User: The target is a Colicin D immunity protein domain-containing protein from Actinomycetes.

Target sequence: MPENTGVGRQIAALRSFVAGSITGAELESVWFAGRRLAMAQGERVRQPFERMLDDVFFILEDEYCGDPALRGPEDLSDGAMQVRLESELDRLAALDGPP

Starting nanobody, numbered sequentially along the chain: QVQLVESGGGLVQAGDSLRLSCAASGRHANPKRVGWFRQALGKEREFVAVIERDGDTTYYTDSVKGRFTISRDNAKNTVYLQMNSLKPEDTAVYYCARVPRRFLLLGRNPSLIDYWGQGTQVTVSS

Predicted starting complex, target first:
Amino acid sequence: MPENTGVGRQIAALRSFVAGSITGAELESVWFAGRRLAMAQGERVRQPFERMLDDVFFILEDEYCGDPALRGPEDLSDGAMQVRLESELDRLAALDGPP
Amino acid sequence: QVQLVESGGGLVQAGDSLRLSCAASGRHANPKRVGWFRQALGKEREFVAVIERDGDTTYYTDSVKGRFTISRDNAKNTVYLQMNSLKPEDTAVYYCARVPRRFLLLGRNPSLIDYWGQGTQVTVSS
């Protein structure tokens, strides 16, 4: 994954969060900035990666809140979010090759 | 991903009622929050109402409180706006949109919305 691309930054942020290296708020900040960069630069990725990134987008917008003080009872906990994102990353690893 | 299609607009008289529908389809067709916005000629798009997936959590702009009711049928992936006691100032193109949590937390700016419907015209004559 090219680390200087918006998509590369999005995937790196997911991996860092799953590893416990960054907070949920940091994940949201870096991931959405990566999304904006990818859109601004017209980045294209293979359809399975594009689908995964769209799925993560909706999880971050609908099911998870990185700030625990703003988190509601229906939001994923940090641990549940880490498990969910690890599952998404495992699905990508099974695809052989770059995004 | 999600596609939103509004329907139910038309020309009515002041005091009449009208019901708008927003049908969602595609991937992620049951979003956590769906809202209605409107844009009058020469004005910016403004927030009208939003409903969360639970069907019970709603928010309205002040000018429509007591007159408009937002509801949703999750089995049909459809959100409704019941508009009663319509006034000429309600005349606008009405859009449905997927509403992120950030919209509610960050001053309700429509620029935060990524997914819009195509719009349906509502015209209220005196």

All structures and substitution effects here are computed predictions, not measurements.

What does His28Gly/Lys32Ile do in the binder's CDR1?

Expert: Neither original residue has known contacts, because the starting binder cannot be placed reliably on the target. The variant scores below it. Its placement is also uncertain, so no contact explains the decline, and the starting design remains the parent sequence.

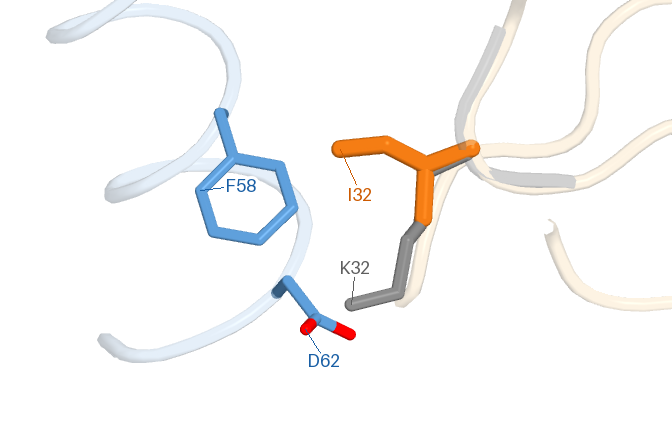
Lys32Ile near target Phe58 and Asp62, with the old binder overlaid on the new pose, the old side chain gray, the new one orange and target residues blue. These views use one predicted model apiece and draw its polar contacts as dashes; the text goes by what most predictions agree on, which may be fewer bonds.

User: And Arg27Val/His28Glu, in the same loop?

Expert: Again, the old residues have no dependable partners. The calculation disfavors the pair, so it is dropped. It makes CDR1 more negative, but without a credible pose, any role for charge is a guess.

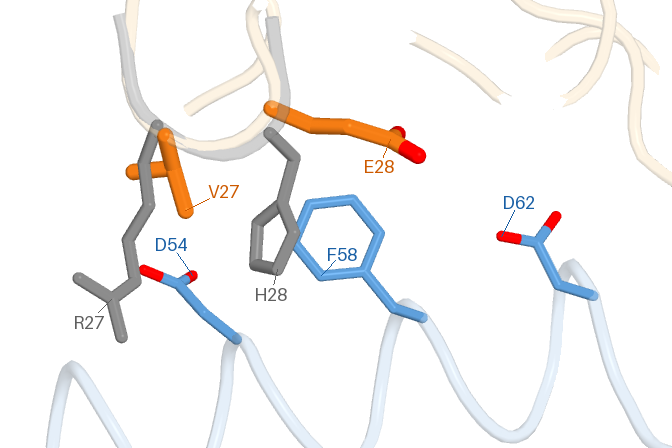
Arg27Val/His28Glu near target Asp54, Phe58 and Asp62, with the old binder overlaid on the new pose.

User: What about Leu104Arg/Leu112Glu in CDR3?

Expert: Neither leucine has an established contact. This round is predicted to strengthen binding, and both substitutions enter the parent sequence. The binder now settles into a pose, though neither new residue touches the target consistently. Replacing hydrophobic side chains with charged ones may change how the loop sits, but direct contacts do not explain the gain.

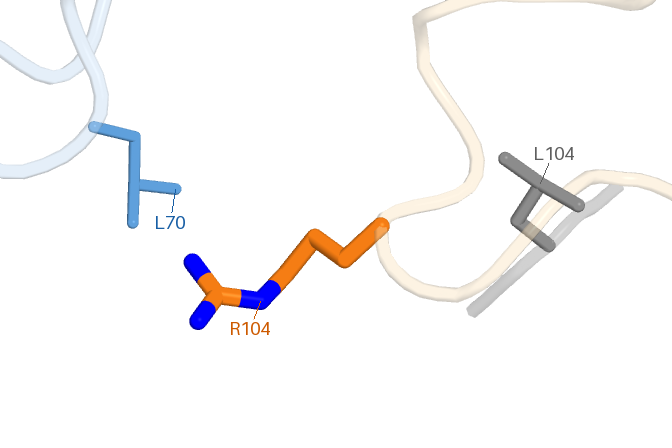
Leu104Arg near target Leu70, with the old binder overlaid on the new pose.

User: How does Arg102Ile/Tyr115Met fare in CDR3?

Expert: Arg102 lies against target Phe32 and forms a salt bridge with target Glu61, while Tyr115 rests on target Phe57 and Phe58. The variant is far inferior by the score and is discarded. No reliable pose survives, plausibly because a charge pair and aromatic packing disappear together.

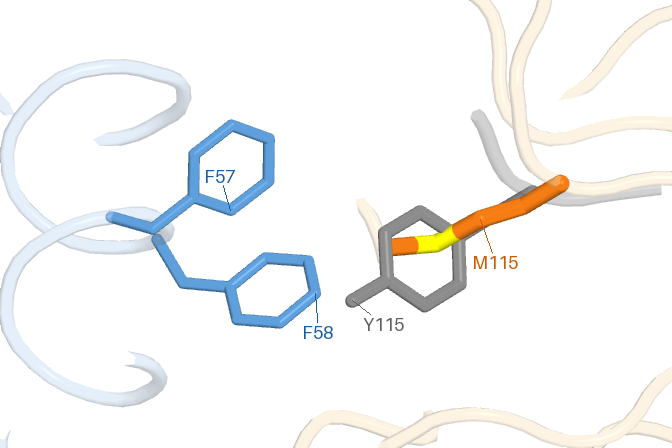
Tyr115Met beside target Phe57 and Phe58.

User: What happens with Pro31Arg in CDR1 plus Arg101Glu/Asp114Ser/Tyr115Arg in CDR3?

Expert: Pro31 grazes target Asp62, and Arg101 contacts target Glu61 and pairs with target Asp75. Asp114 pairs with target Arg35 and joins Tyr115 on the target's phenylalanine patch. Predicted binding weakens sharply, so the parent sequence stays. The pose becomes uncertain; an acid among acids, lost salt bridges and a missing ring could all contribute.

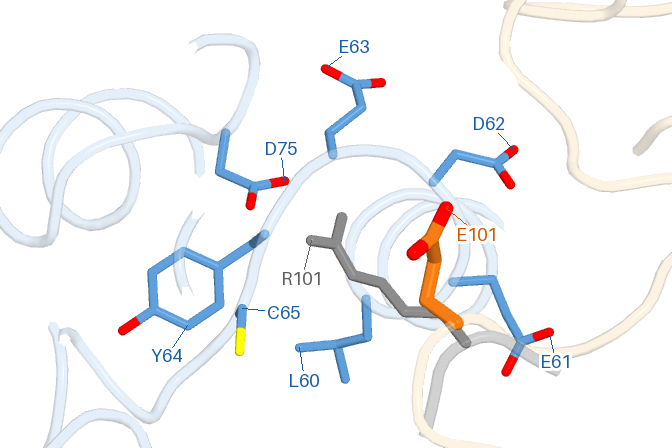
Arg101Glu, overlaid on the earlier pose, near target Glu61, Asp62 and Asp75.

User: And Arg53His in CDR2 with Arg98Glu/Arg104Ala/Tyr115His in CDR3?

Expert: Arg53 hydrogen-bonds to the backbone of target Asp62 and pairs with target Glu74. Arg98 lies on target Phe58 and pairs with Asp62. Arg104 has no regular partner, and Tyr115 covers the two phenylalanines. The set scores far below the parent sequence and is rejected. The binder loses its defined position, perhaps because it sheds positive charge facing an acidic surface, along with the tyrosine.

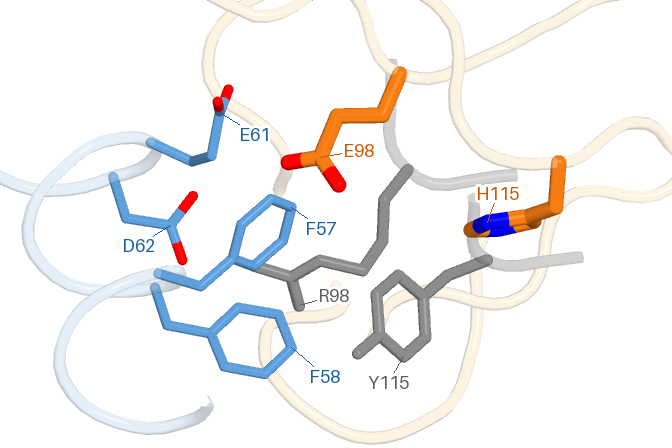
Arg98Glu/Tyr115His near target Phe57, Phe58, Glu61 and Asp62.

User: What does Arg104Leu/Leu106Ile/Pro110Leu/Glu112Leu do in CDR3?

Expert: None of these four holds a steady target contact. The calculation disfavors the combination, which is not kept. The replacements make no lasting contact either, but others rearrange: binder Arg53 exchanges target Glu74 for Glu63, and binder Lys32 takes up Glu74. Restoring the two original leucines may undo the earlier benefit, though two other substitutions accompany them.

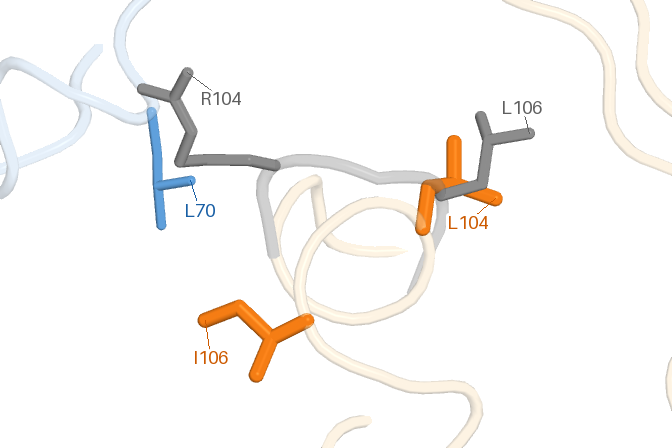
Arg104Leu/Leu106Ile near target Leu70, with the old binder overlaid on the new pose.

User: How about Pro31Arg/Lys32Tyr/Arg101Asn/Asp114Met, across CDR1 and CDR3?

Expert: Pro31 brushes target Asp62, which Lys32 both leans on and hydrogen-bonds through the backbone. Arg101 and Asp114 pair with target Asp75 and Arg35, respectively. The result is strongly disfavored and set aside. With no trustworthy pose, the loss of three charged side chains is only a possible cause.

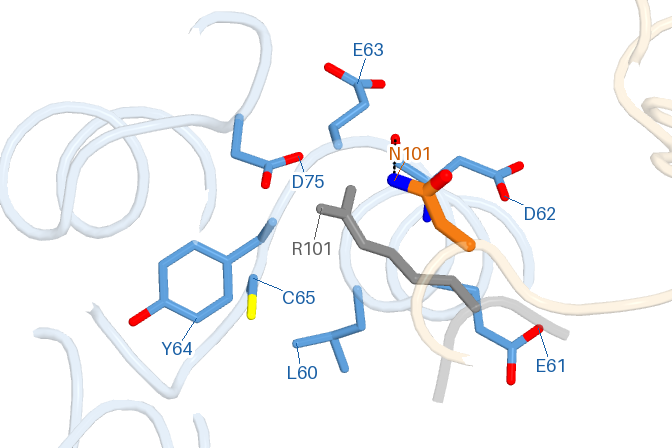
Arg101Asn near target Glu61, Asp62 and Asp75.

User: And Pro31Lys/Arg101Lys?

Expert: Pro31 sits at the edge of target Asp62, and Arg101 reaches target Glu61 and Asp75. This pair is predicted to weaken binding greatly, leaving the parent sequence unchanged. The pose is lost even though position 101 stays positive. Proline may help shape CDR1, but the two effects cannot be separated.

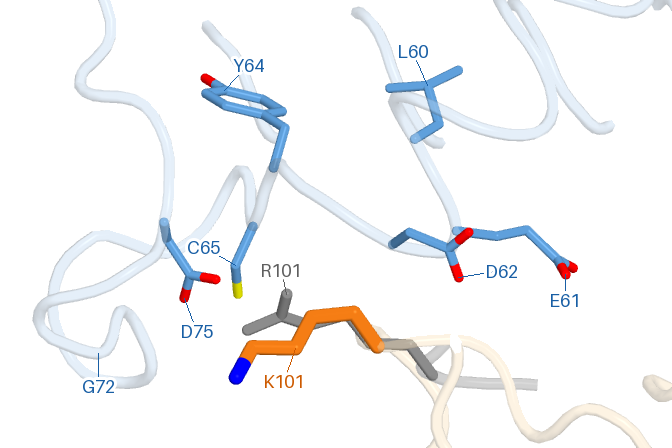
Arg101Lys near target Glu61, Asp62 and Asp75.

User: What comes of Lys32Arg/Arg53Lys/Arg104Leu/Ser111Asn, spanning all three loops?

Expert: Lys32 and Arg53 both engage target Asp62, and Arg53 also pairs with target Glu74. Arg104 and Ser111 lack stable partners. The variant is inferior by the score and goes no further. It has no dependable pose. Lysine and arginine share a charge but differ in reach and hydrogen bonding, which may matter, as may the return of Leu104.

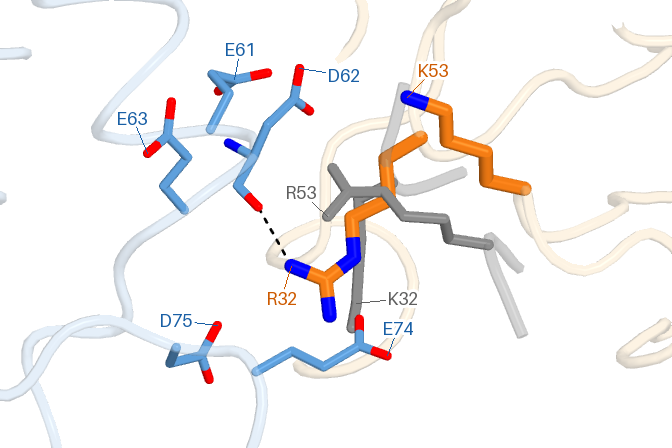
Lys32Arg/Arg53Lys near target Asp62, Glu74 and Asp75.

User: What about Arg101Ala/Leu105Pro/Gly107Ser/Arg108Leu in CDR3?

Expert: Only Arg101 has regular contacts, with target Glu61 and Asp75. The variant scores above the parent sequence, and all four substitutions carry forward. Ala101 lightly touches target Cys65 and Leu70, while the other three make no steady contact. Binder Lys32 takes over the salt bridge to Asp75, and binder Arg102 gains contact with target Glu28, though binder His28 loses a hydrogen bond to target Asp55. Arg101 is therefore dispensable in this setting, perhaps because Lys32 compensates, but no single substitution can be credited.

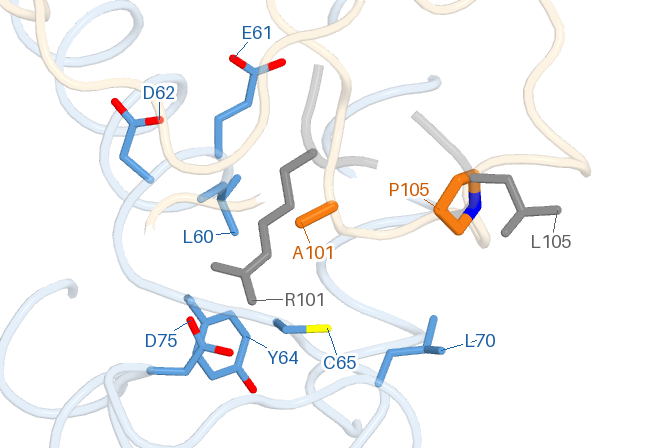
Arg101Ala/Leu105Pro near target Cys65, Leu70 and Asp75.

User: And Arg102Glu/Phe103Ile in that loop?

Expert: Arg102 rests on target Glu28 and Phe32, close to the like-charged target Arg36. Phe103 skims target Leu70. The calculation disfavors the pair, so it is left out. Glu102 keeps the Phe32 contact and pairs with Arg36, but now sits near the negative target Glu61, while Ile103 loses touch. Binder Asp114 also slips off target Phe57. One repulsion seems to be traded for another, with less packing.

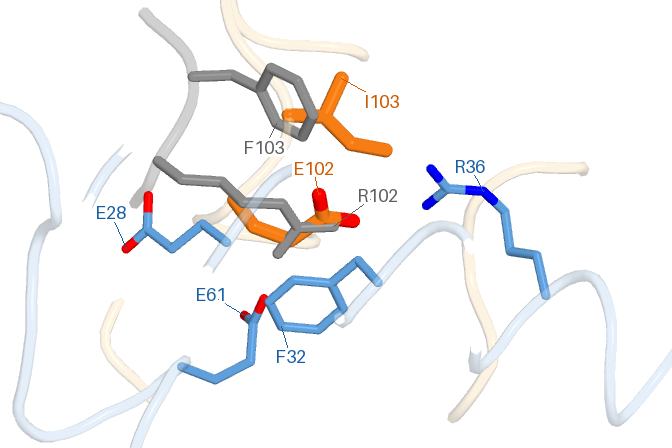
Arg102Glu/Phe103Ile near target Glu28, Phe32, Arg36 and Glu61.

User: What does His28Leu/Val34Ala do in CDR1?

Expert: His28 lies against target Phe58, and Val34 has no consistent target contact. The variant is superior by the score and becomes the parent sequence. Leu28 still packs against Phe58, while Ala34 remains out of contact. Binder Arg27 gains Phe58 and a salt bridge with target Asp54, although binder Val2 leaves Phe58 and two hydrogen bonds to target Asp62 disappear. Leucine may suit the hydrophobic ring better, or Ala34 may help reposition the loop.

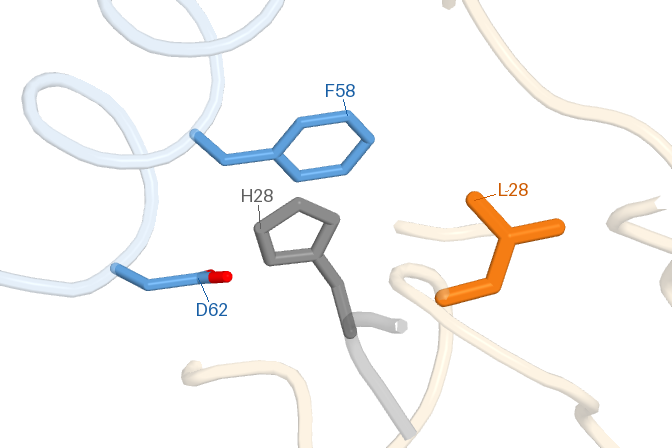
His28Leu beside target Phe58 and Asp62.

User: How does Asp114Glu/Tyr115Gly fare in CDR3?

Expert: Asp114 pairs with target Arg35 and touches target Phe57, near the like-charged target Glu61. Tyr115 covers Phe57 and Phe58. Predicted binding drops steeply, and neither substitution is kept. Glu114 preserves the salt bridge and packing, but Gly115 has no lasting contact. The pose shifts, and binder Arg27 loses target Asp54. The missing ring is the likelier cause.

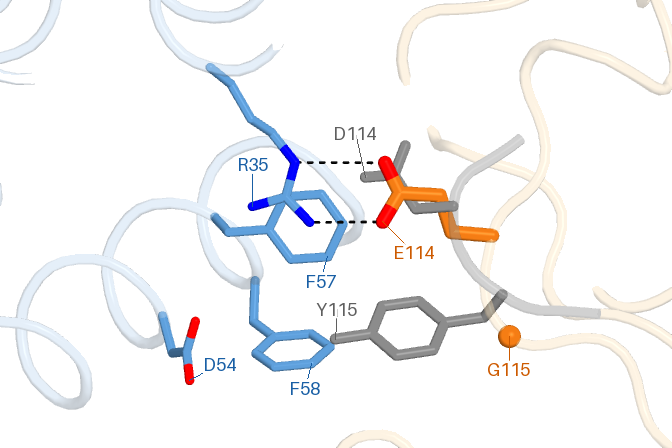
Asp114Glu/Tyr115Gly near target Arg35, Phe57 and Phe58.

User: And Glu52Tyr in CDR2 with Leu108Tyr in CDR3?

Expert: Neither old residue regularly meets the target. The pair scores far below the parent sequence and is discarded. Neither tyrosine finds a steady partner, and binder Arg53 even gains a salt bridge with target Asp62. The contacts do not explain this result.

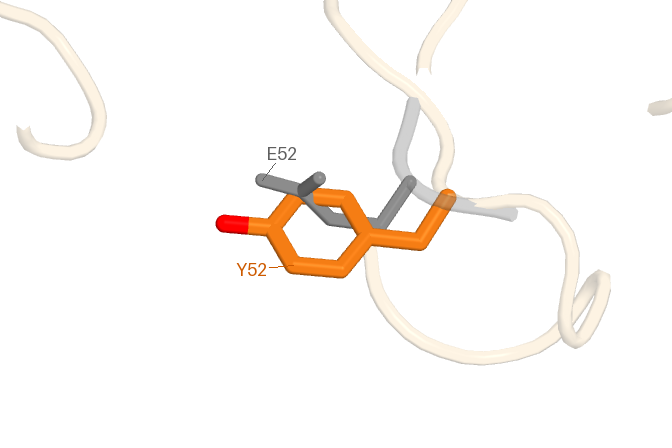
Glu52Tyr, with no target residue close enough to be drawn.

User: What about Arg104Tyr/Tyr115Leu in CDR3?

Expert: In the current parent sequence, Arg104 lies against target Leu70, and Tyr115 against target Phe57 and Phe58. The calculation heavily disfavors the variant, which is dropped. Tyr104 keeps the Leu70 contact, but Leu115 only grazes Phe57, and binder Arg27 again loses target Asp54. Hydrophobicity alone seems insufficient at 115, where a broad ring can span both phenylalanines.

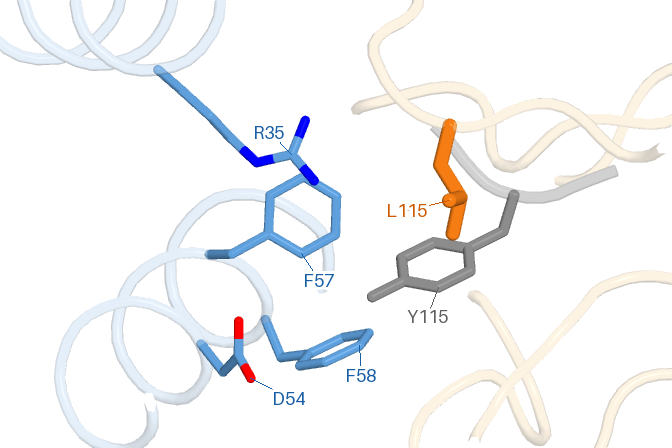
Tyr115Leu beside target Phe57 and Phe58.

User: What happens with Pro31Asn/Arg53Lys/Pro100Tyr/Arg102Ile, across all three loops?

Expert: Pro31 and Arg53 lightly touch target Asp62, Arg53 also brushes target Glu74, and Pro100 skims target Glu61. Arg102 rests on target Glu28 and Phe32 and pairs with Glu61. This round is predicted to weaken binding severely and is not adopted. No clear pose remains. Removing two prolines may loosen the loops, and isoleucine cannot supply Arg102's charge.

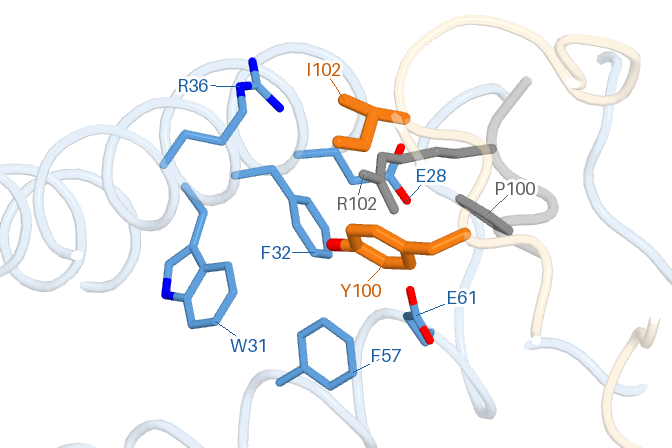
Pro100Tyr/Arg102Ile, overlaid on the earlier pose, near target Glu28, Phe32, Arg36 and Glu61.

User: Which design is best overall?

Expert: It is the parent sequence reached with His28Leu/Val34Ala, which also carries Leu104Arg/Leu112Glu and Arg101Ala/Leu105Pro/Gly107Ser/Arg108Leu. It scores far above the start, with moderate confidence in its predicted interface.

Final sequence: QVQLVESGGGLVQAGDSLRLSCAASGRLANPKRAGWFRQALGKEREFVAVIERDGDTTYYTDSVKGRFTISRDNAKNTVYLQMNSLKPEDTAVYYCARVPARFRPLSLNPSEIDYWGQGTQVTVSS

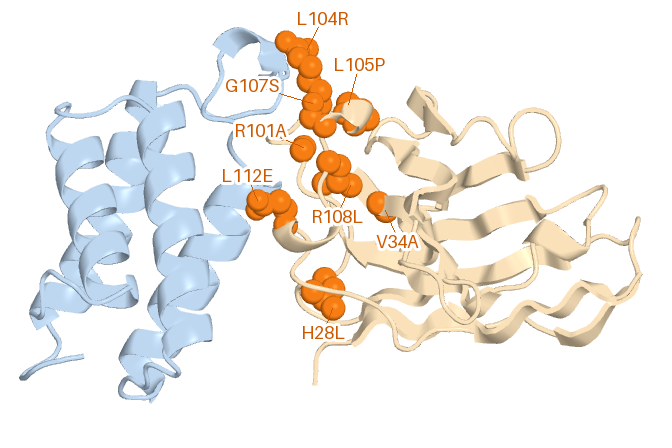
The whole final complex, with the target pale blue, the binder pale orange and side chains that differ from the start as orange spheres.

User: So what does this target want from a binder?

Expert: The predictions favor covering target Phe57 and Phe58 with Tyr115, supported by Leu28, Arg27, Arg98 and Asp114. Around that patch, they favor positive side chains facing the target's acids: binder Arg27 meets Asp54 and Asp55, binder Arg98 meets Glu61 and Asp62, and binder Lys32 meets Asp75. Binder Arg102 pairs with target Glu61 while lying on target Phe32, and binder Arg104 rests on target Leu70. The target's Arg35 and Arg36 suit negative partners, supplied by binder Asp114 and Glu112.

The calculation disfavors every variant that replaces Tyr115, Pro31 or Arg102, as well as those that put an acid beside target Glu61 or restore Leu104. Positions without direct contacts are not automatically safe for bulky residues either. Since every round combines substitutions, these are predicted patterns rather than isolated effects.